# Mutating a nanobody against an AraC-type helix-turn-helix protein

The target is a bacterial AraC-type helix-turn-helix domain protein: MSASSFHKHFRAVTSLSPLQFQKQLRLIEARRLMLAAGNTASSAAFAVGYESVPQFTREYRRMFGLPPARDMEAAKEKVRAAA

Starting nanobody, numbered sequentially along the chain: QVQLQESGGGLVQAGGSLRLSCAASGNIFNIIAMGWYRQAPGKEREFVAGILSDGFTFYADSVKGRFTISRDNAKNTVYLQMNSLKPEDTAVYYCAVVRRLSSRPLDTYVYWGQGTQVTVSS

The predicted pose of the binder on its target:
Amino acid sequence: MSASSFHKHFRAVTSLSPLQFQKQLRLIEARRLMLAAGNTASSAAFAVGYESVPQFTREYRRMFGLPPARDMEAAKEKVRAAA
Amino acid sequence: QVQLQESGGGLVQAGGSLRLSCAASGNIFNIIAMGWYRQAPGKEREFVAGILSDGFTFYADSVKGRFTISRDNAKNTVYLQMNSLKPEDTAVYYCAVVRRLSSRPLDTYVYWGQGTQVTVSS
Repeated sequence: MSASSFHKHFRAVTSLSPLQFQKQLRLIEARRLMLAAGNTASSAAFAVGYESVPQFTREYRRMFGLPPARDMEAAKEKVRAAA
Repeated sequence: QVQLQESGGGLVQAGGSLRLSCAASGNIFNIIAMGWYRQAPGKEREFVAGILSDGFTFYADSVKGRFTISRDNAKNTVYLQMNSLKPEDTAVYYCAVVRRLSSRPLDTYVYWGQGTQVTVSS
């Protein structure tokens, strides 16, 4: 299997990838929405397919190490400190 | 298309260290995340560490405090410094790069490296 064919095969497999990988992509996108588009945690969660803000918050914390509100406050502090 | 070149794997004794590298080239616009996954024989591929375009890093619980992900933006290269290695860390380690394809939410494409073997002997 050539390197190009191997990458194509992995891309196809990734589109059908394990639930955890898809959750990681959703959480990454939710974080971008909060940082770049100004979404609240609730609106970001729903935009990426969560129907439970508590579940979103729990999975976000597990992946990123802190809940959405704390992560956004830390990002604001970083910008203020750099100013 | 994105090309990924992994290096740095090998055989090491428990308690030792290795540094993995993954250089991304080609169509590298809109890379939003880079990271490492690993797969041990007979197991599913699992997340190890990730770094986002703003520099934010995050880790699987099993590697926190032992592994450090970093990136050299000038070289479009991500590194995984693996310290205090355990036999349980034995796996093929895969680099992953996530590109955003459009402004639509979750319109992403993931590129995978060929993998590099890490073997930790007791």

All structures here, and all verdicts on whether a mutation helps binding, come from computation rather than measurement.

## T108Y

T108Y is a better predicted binder and becomes the working design. In CDR3, threonine only grazes target L25, whereas tyrosine lies against L25 and E29 and hydrogen-bonds to the glutamate. Binder R100 also gains a salt bridge to E29. The longer side chain probably helps by supplying both packing and a polar partner.

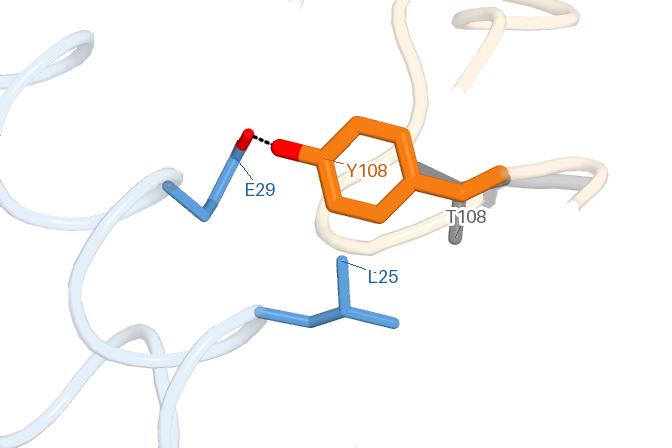
T108Y beside target L25 and E29, with the old side chain gray, the new one orange and target residues blue. The close-ups each come from a single predicted structure, whose polar contacts are dashed; the discussion ignores those that don't recur across predictions.

## A33M/F58I

A33M/F58I ranks about level with the working design and is set aside. CDR1 residue 33 only brushes target I28 as either alanine or methionine. In CDR2, I58 keeps the contact with target M63 and adds F64, but the pose shifts, with no net predicted gain.

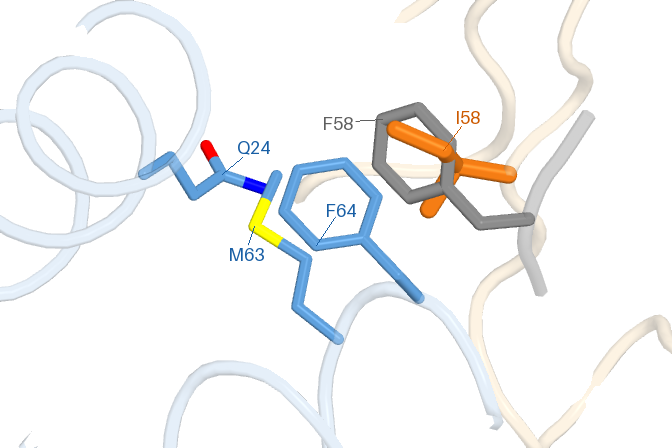
F58I with target Q24, M63 and F64.

## F58Y/P105I

With F58Y/P105I, predicted affinity increases, and both mutations are kept. Y58 rests on target M63 as phenylalanine did. The clearer change is in CDR3: P105 hardly reaches target E29, while I105 settles against L33, and the backbone of binder L106 gains a hydrogen bond to E29. Replacing proline may let the loop fit better, though neither mutation is tested alone.

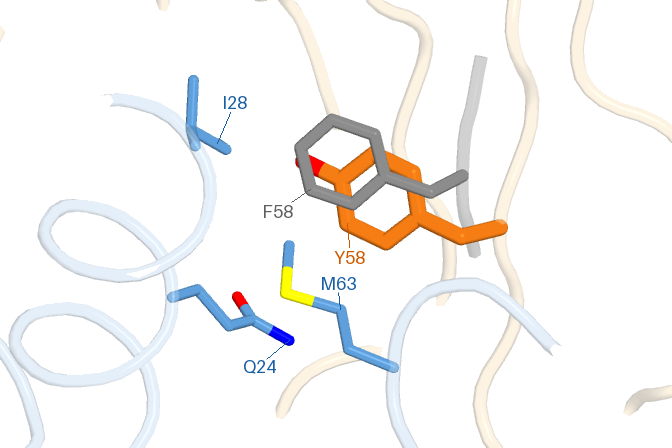
F58Y with target Q24, I28 and M63.

## A33M/V98I

A33M/V98I is computed to be favorable and joins the working design. M33 again only skims target I28, CDR3 residue 98 stays on target L25, and binder R100 loses its salt bridge to E29. Slightly larger hydrophobic side chains may fill space better, but the contacts do not explain the gain.

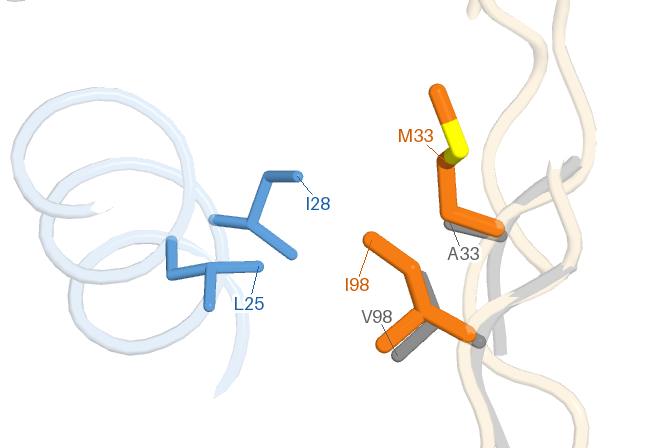
V98I and A33M near target L25 and I28, with the old binder laid onto the new pose.

## Y58W/V110W

Y58W/V110W ranks lower and is dropped. W58 meets target M63 and F64, both of which Y58 now touches, and W110 in CDR3 adds target L25 to valine's contact with F21. The contacts show no obvious penalty; one or both indoles may be too bulky to sit comfortably.

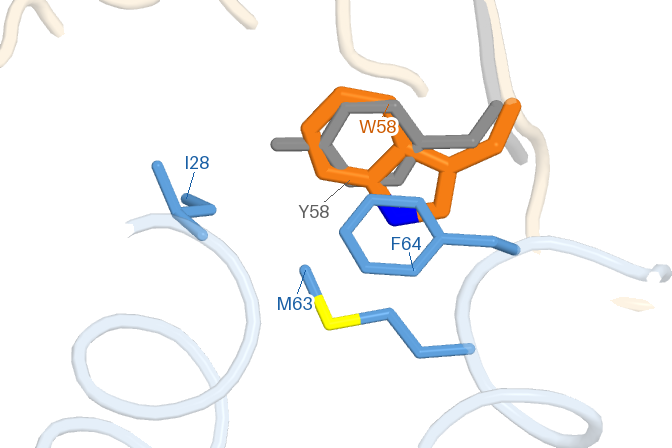
Y58W with target I28, M63 and F64.

## R104Y/L106E

R104Y/L106E gives a predicted loss and is not kept. R104 only grazes target E29, and Y104 finds no steady partner. L106, however, lies against target L25, R26 and E29, and glutamate gives up all of this, including the backbone hydrogen bond, for a faint touch on F6. The pose shifts: binder Y108 picks up target F10, while binder I105 leaves L33 and Q39 loses its hydrogen bond to S15. Putting a charge in the leucine's place is the likelier cause.

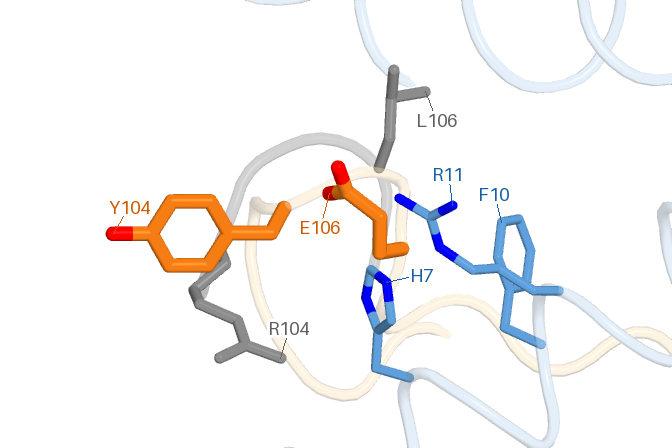
L106E and R104Y with target H7, F10 and R11, the old binder laid onto the new pose.

## I32E/Y109K

I32E/Y109K ranks higher and is carried forward. In CDR1, a slight contact with target I28 becomes a slight one with R32. In CDR3, Y109 stacks against and hydrogen-bonds to target H9, whereas lysine has no steady contact. Binder F47 also leaves target Q24, and binder Y108 leaves L25. These losses cannot explain the result, though E32 might benefit from the nearby positive charge.

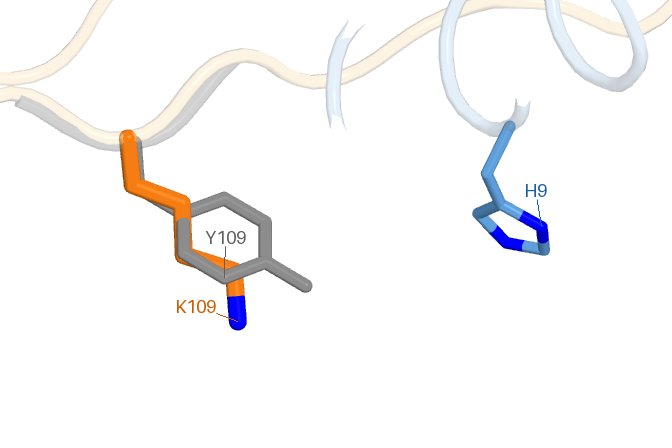
Y109K with target H9.

## F56I/Y58F

F56I/Y58F is a poorer predicted binder, so the working design stands. F56 in CDR2 spans target R31, F64 and L66; isoleucine reaches only R31. F58 keeps tyrosine's contacts with target M63 and F64. The pose shifts, bringing binder F47 onto target Q24 and binder I98 onto F21, but costing the framework's Y37 packing with Q24 and Q39 bond to S15. Lost coverage at 56 is the more plausible cause.

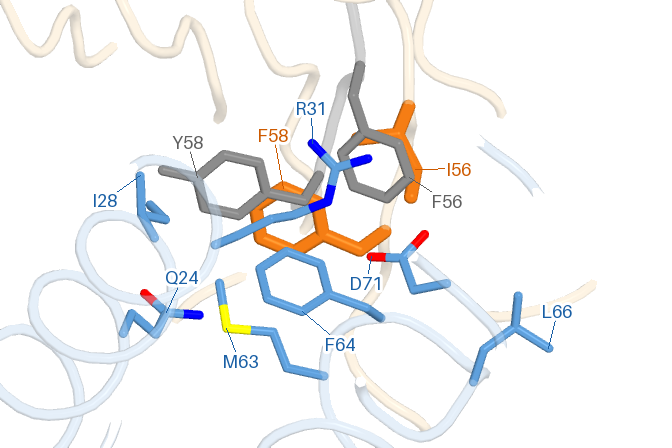
Y58F and F56I amid target Q24, I28, R31, M63, F64, L66 and D71.

## Y108K

Predicted affinity decreases with Y108K, and tyrosine stays. Lysine forms a salt bridge with target E29 but also comes close to the positive target R32. Binder E32 and R100 gain salt bridges to target R32 and E29 respectively, although E32 also nears E29. Meanwhile, binder L106 loses its backbone bond to E29 and Y37 leaves target F21. With opposite charges adjacent on this helix, a neutral hydrogen-bond donor seems the better match.

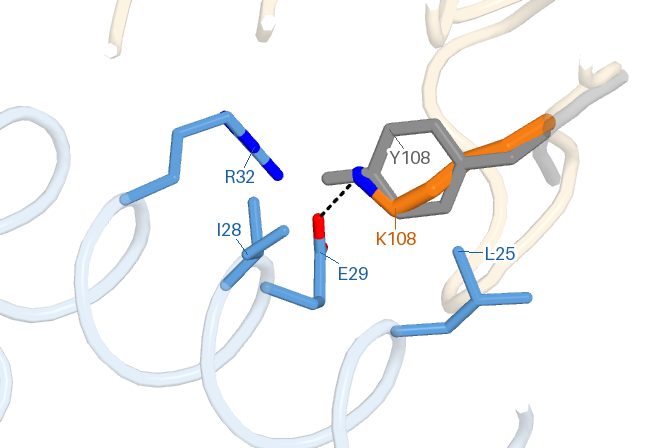
Y108K with target L25, I28, E29 and R32.

## L52F/I98L

L52F/I98L brings a large predicted loss and is discarded. F52 in CDR2 touches the same target residues as leucine (I28, R31 and F64), and L98 adds I28 to its L25 contact. Binder M33, which by now rests on I28, loses that contact, and Q39 loses its bond to target S15. Crowding around I28 is plausible, but this pair cannot say which mutation is responsible.

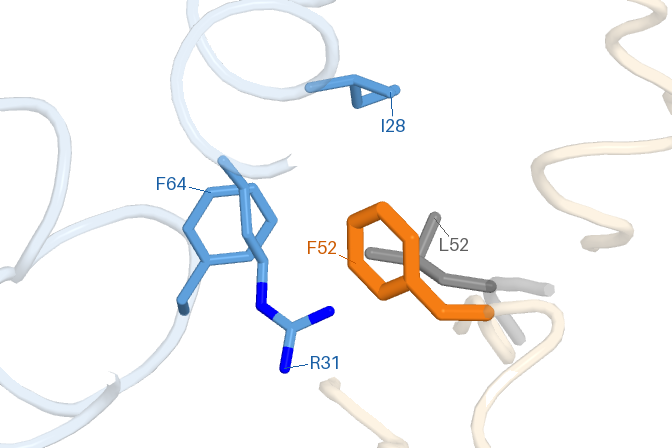
L52F with target I28, R31 and F64.

## F56W/Y58T

F56W/Y58T ranks far lower and is not adopted. W56 keeps target R31 and L66 but trades packing against F64 for a hydrogen bond to its backbone. T58 likewise swaps packing with target M63 and F64 for a bond to the M63 backbone. Binder L52 leaves target I28, while F47 regains Q24. Hydrogen bonds appear to be poor compensation for uncovering this hydrophobic patch.

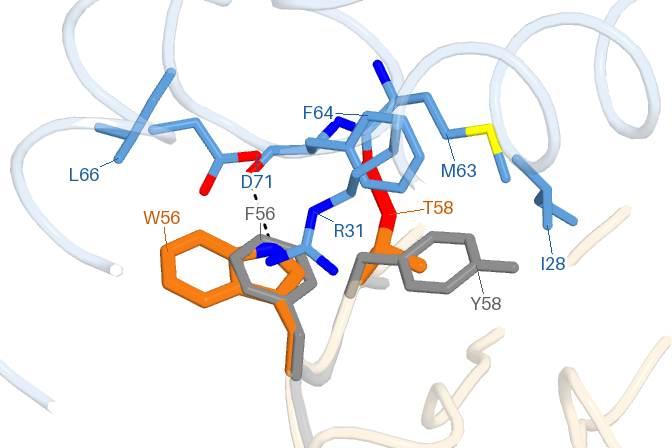
F56W and Y58T with target I28, R31, M63, F64, L66 and D71.

## L52F

L52F alone is computed to be strongly unfavorable, so leucine remains. The ring again meets target I28, R31 and F64, and binder M33 again loses I28. This mutation is enough to account for the earlier pair's result, and it suggests a space that fits leucine but not a larger, rigid ring.

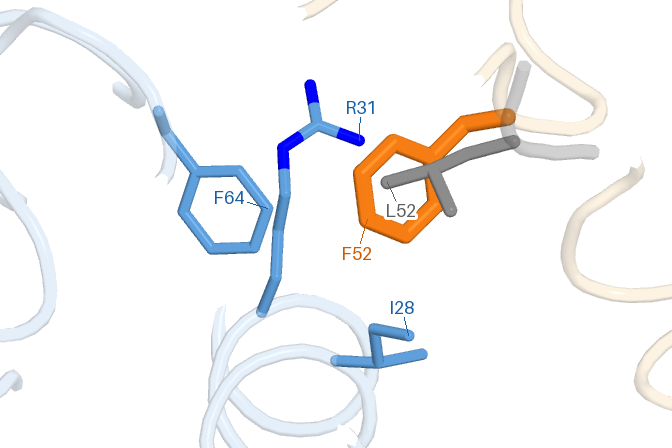
L52F as a single mutation, with target I28, R31 and F64.

## F56P

Predicted affinity falls sharply with F56P, which is dropped. The variant cannot be placed reliably on the target, so its contacts are unknown. Proline removes the ring that covers target R31, F64 and L66, and may also distort CDR2.

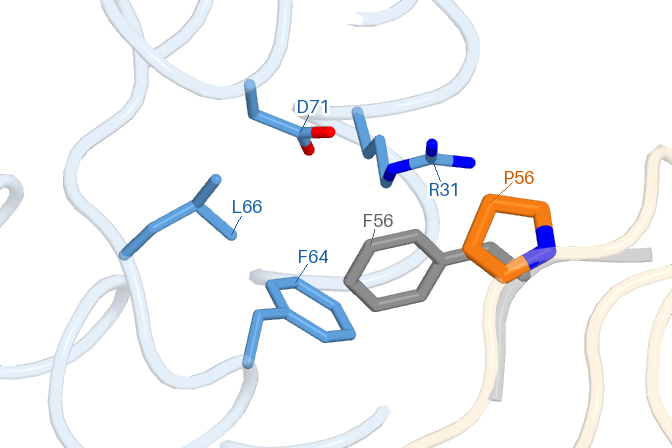
F56P with target R31, F64, L66 and D71, the variant laid onto the earlier design's pose.

## R100E

R100E ranks lower, and arginine is retained. R100 in CDR3 lies against target R32 despite their like charges. Glutamate makes a salt bridge there, but now sits near the negative target E29. Binder L106 loses its backbone bond to E29, while F47 regains target Q24. Reversing the charge seems to exchange one repulsion for another while giving up arginine's packing.

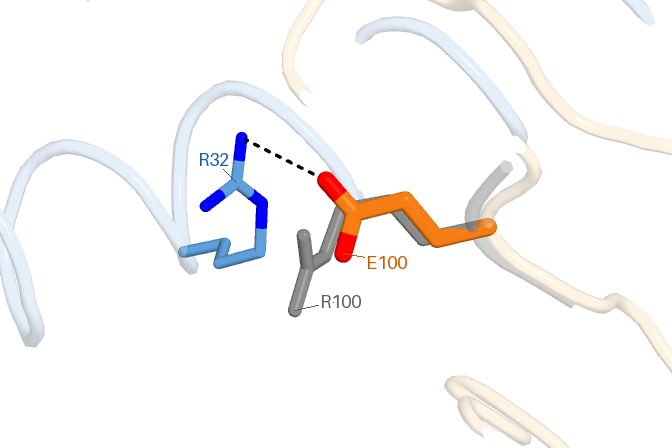
R100E with target R32.

## L52G/Y108E

L52G/Y108E is a much poorer predicted binder and is set aside. No dependable binding mode emerges. Glycine removes the side chain that meets target I28, R31 and F64, and glutamate replaces a hydrogen-bond donor to target E29 with a like charge. Either could be damaging.

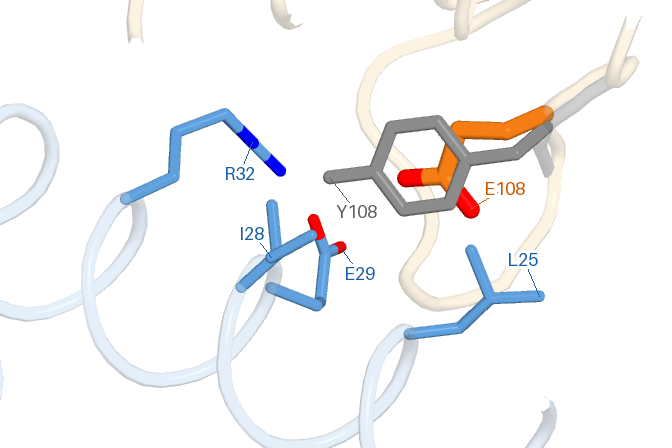
Y108E with target L25, I28, E29 and R32, the variant laid onto the earlier design's pose.

## D54N/F56L

For D54N/F56L the predicted loss is large, and neither mutation is kept. The modelled complex is too uncertain to interpret. Asparagine lacks the charge behind D54's salt bridge to target R31, and leucine offers less surface than F56 to R31, F64 and L66. Their separate effects are unresolved.

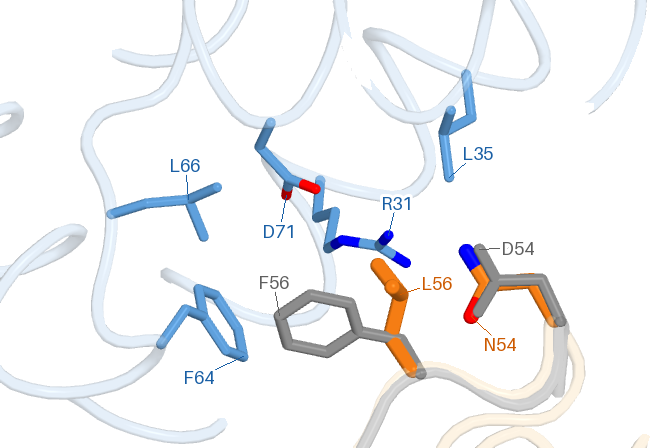
F56L and D54N with target R31, L35, F64, L66 and D71, the variant laid onto the earlier design's pose.

## Y58S/Y108L

Y58S/Y108L ranks far below the working design and is discarded. Its placement is also uncertain. Serine is probably too small to cover target M63 and F64, and leucine's side chain cannot hydrogen-bond to target E29, so two separate parts of the interface may weaken together.

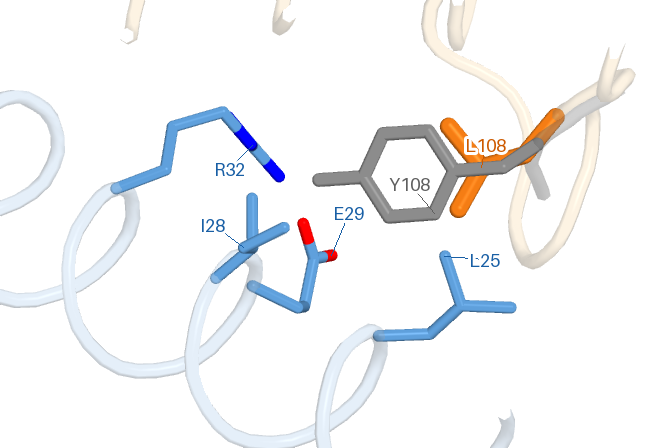
Y108L with target L25, I28, E29 and R32, the variant laid onto the earlier design's pose.

## I98L/S103Q

I98L/S103Q leaves predicted affinity essentially unchanged and is not adopted. L98 reaches target I28 as well as L25, while CDR3 residue 103 only brushes target R32 as either serine or glutamine.

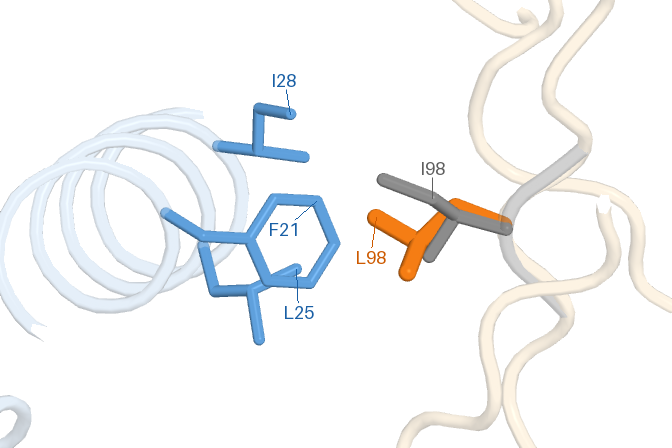
I98L with target F21, L25 and I28.

## I98L

I98L alone is computed to be about neutral, so isoleucine stays. Leucine again adds target I28 to the L25 contact without benefit. The position apparently accepts either isomer, which also supports L52F as the source of the loss in L52F/I98L.

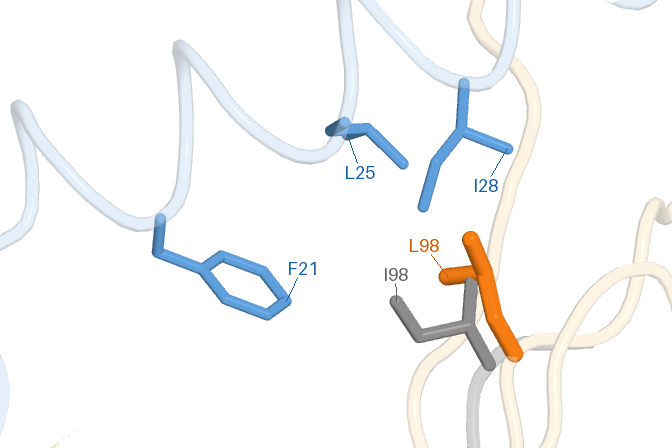
I98L as a single mutation, with target F21, L25 and I28.

## The final design and what the target wants

The best design carries I32E/A33M/F58Y/V98I/P105I/T108Y/Y109K. It is a far better predicted binder than the start, with a confidently modelled interface.

Final sequence: QVQLQESGGGLVQAGGSLRLSCAASGNIFNIEMMGWYRQAPGKEREFVAGILSDGFTYYADSVKGRFTISRDNAKNTVYLQMNSLKPEDTAVYYCAVIRRLSSRILDYKVYWGQGTQVTVSS

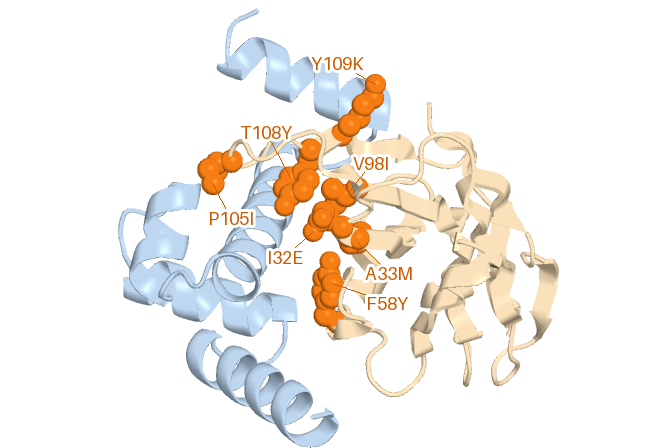
The final complex, with the target pale blue, the binder pale orange and side chains that differ from the start as orange spheres.

The predictions favor a closely fitted CDR2 over target I28, R31, M63, F64 and L66: leucine at 52, phenylalanine at 56 and a medium-sized hydrophobic or aromatic residue, here tyrosine, at 58. D54 pairs with target R31. Every variant altering 52 or 56 ranks lower, as do the pairs placing tryptophan, threonine or serine at 58.

In CDR3, they favor aliphatic side chains at 98, 105 and 106 against target L25, L33 and R26, with Y108 and the L106 backbone hydrogen-bonding to E29. The framework, never mutated here, also contributes: Y37 and W112 join CDR3's V110 around target F21, while Q39, E44 and R45 make polar contacts with target R11, T14 and S15.

The changes to avoid, by these predictions, are extra bulk at 52, less hydrophobic cover over target F64, and new charges at 100 or 108, where a salt bridge to either target E29 or R32 comes with repulsion from the other.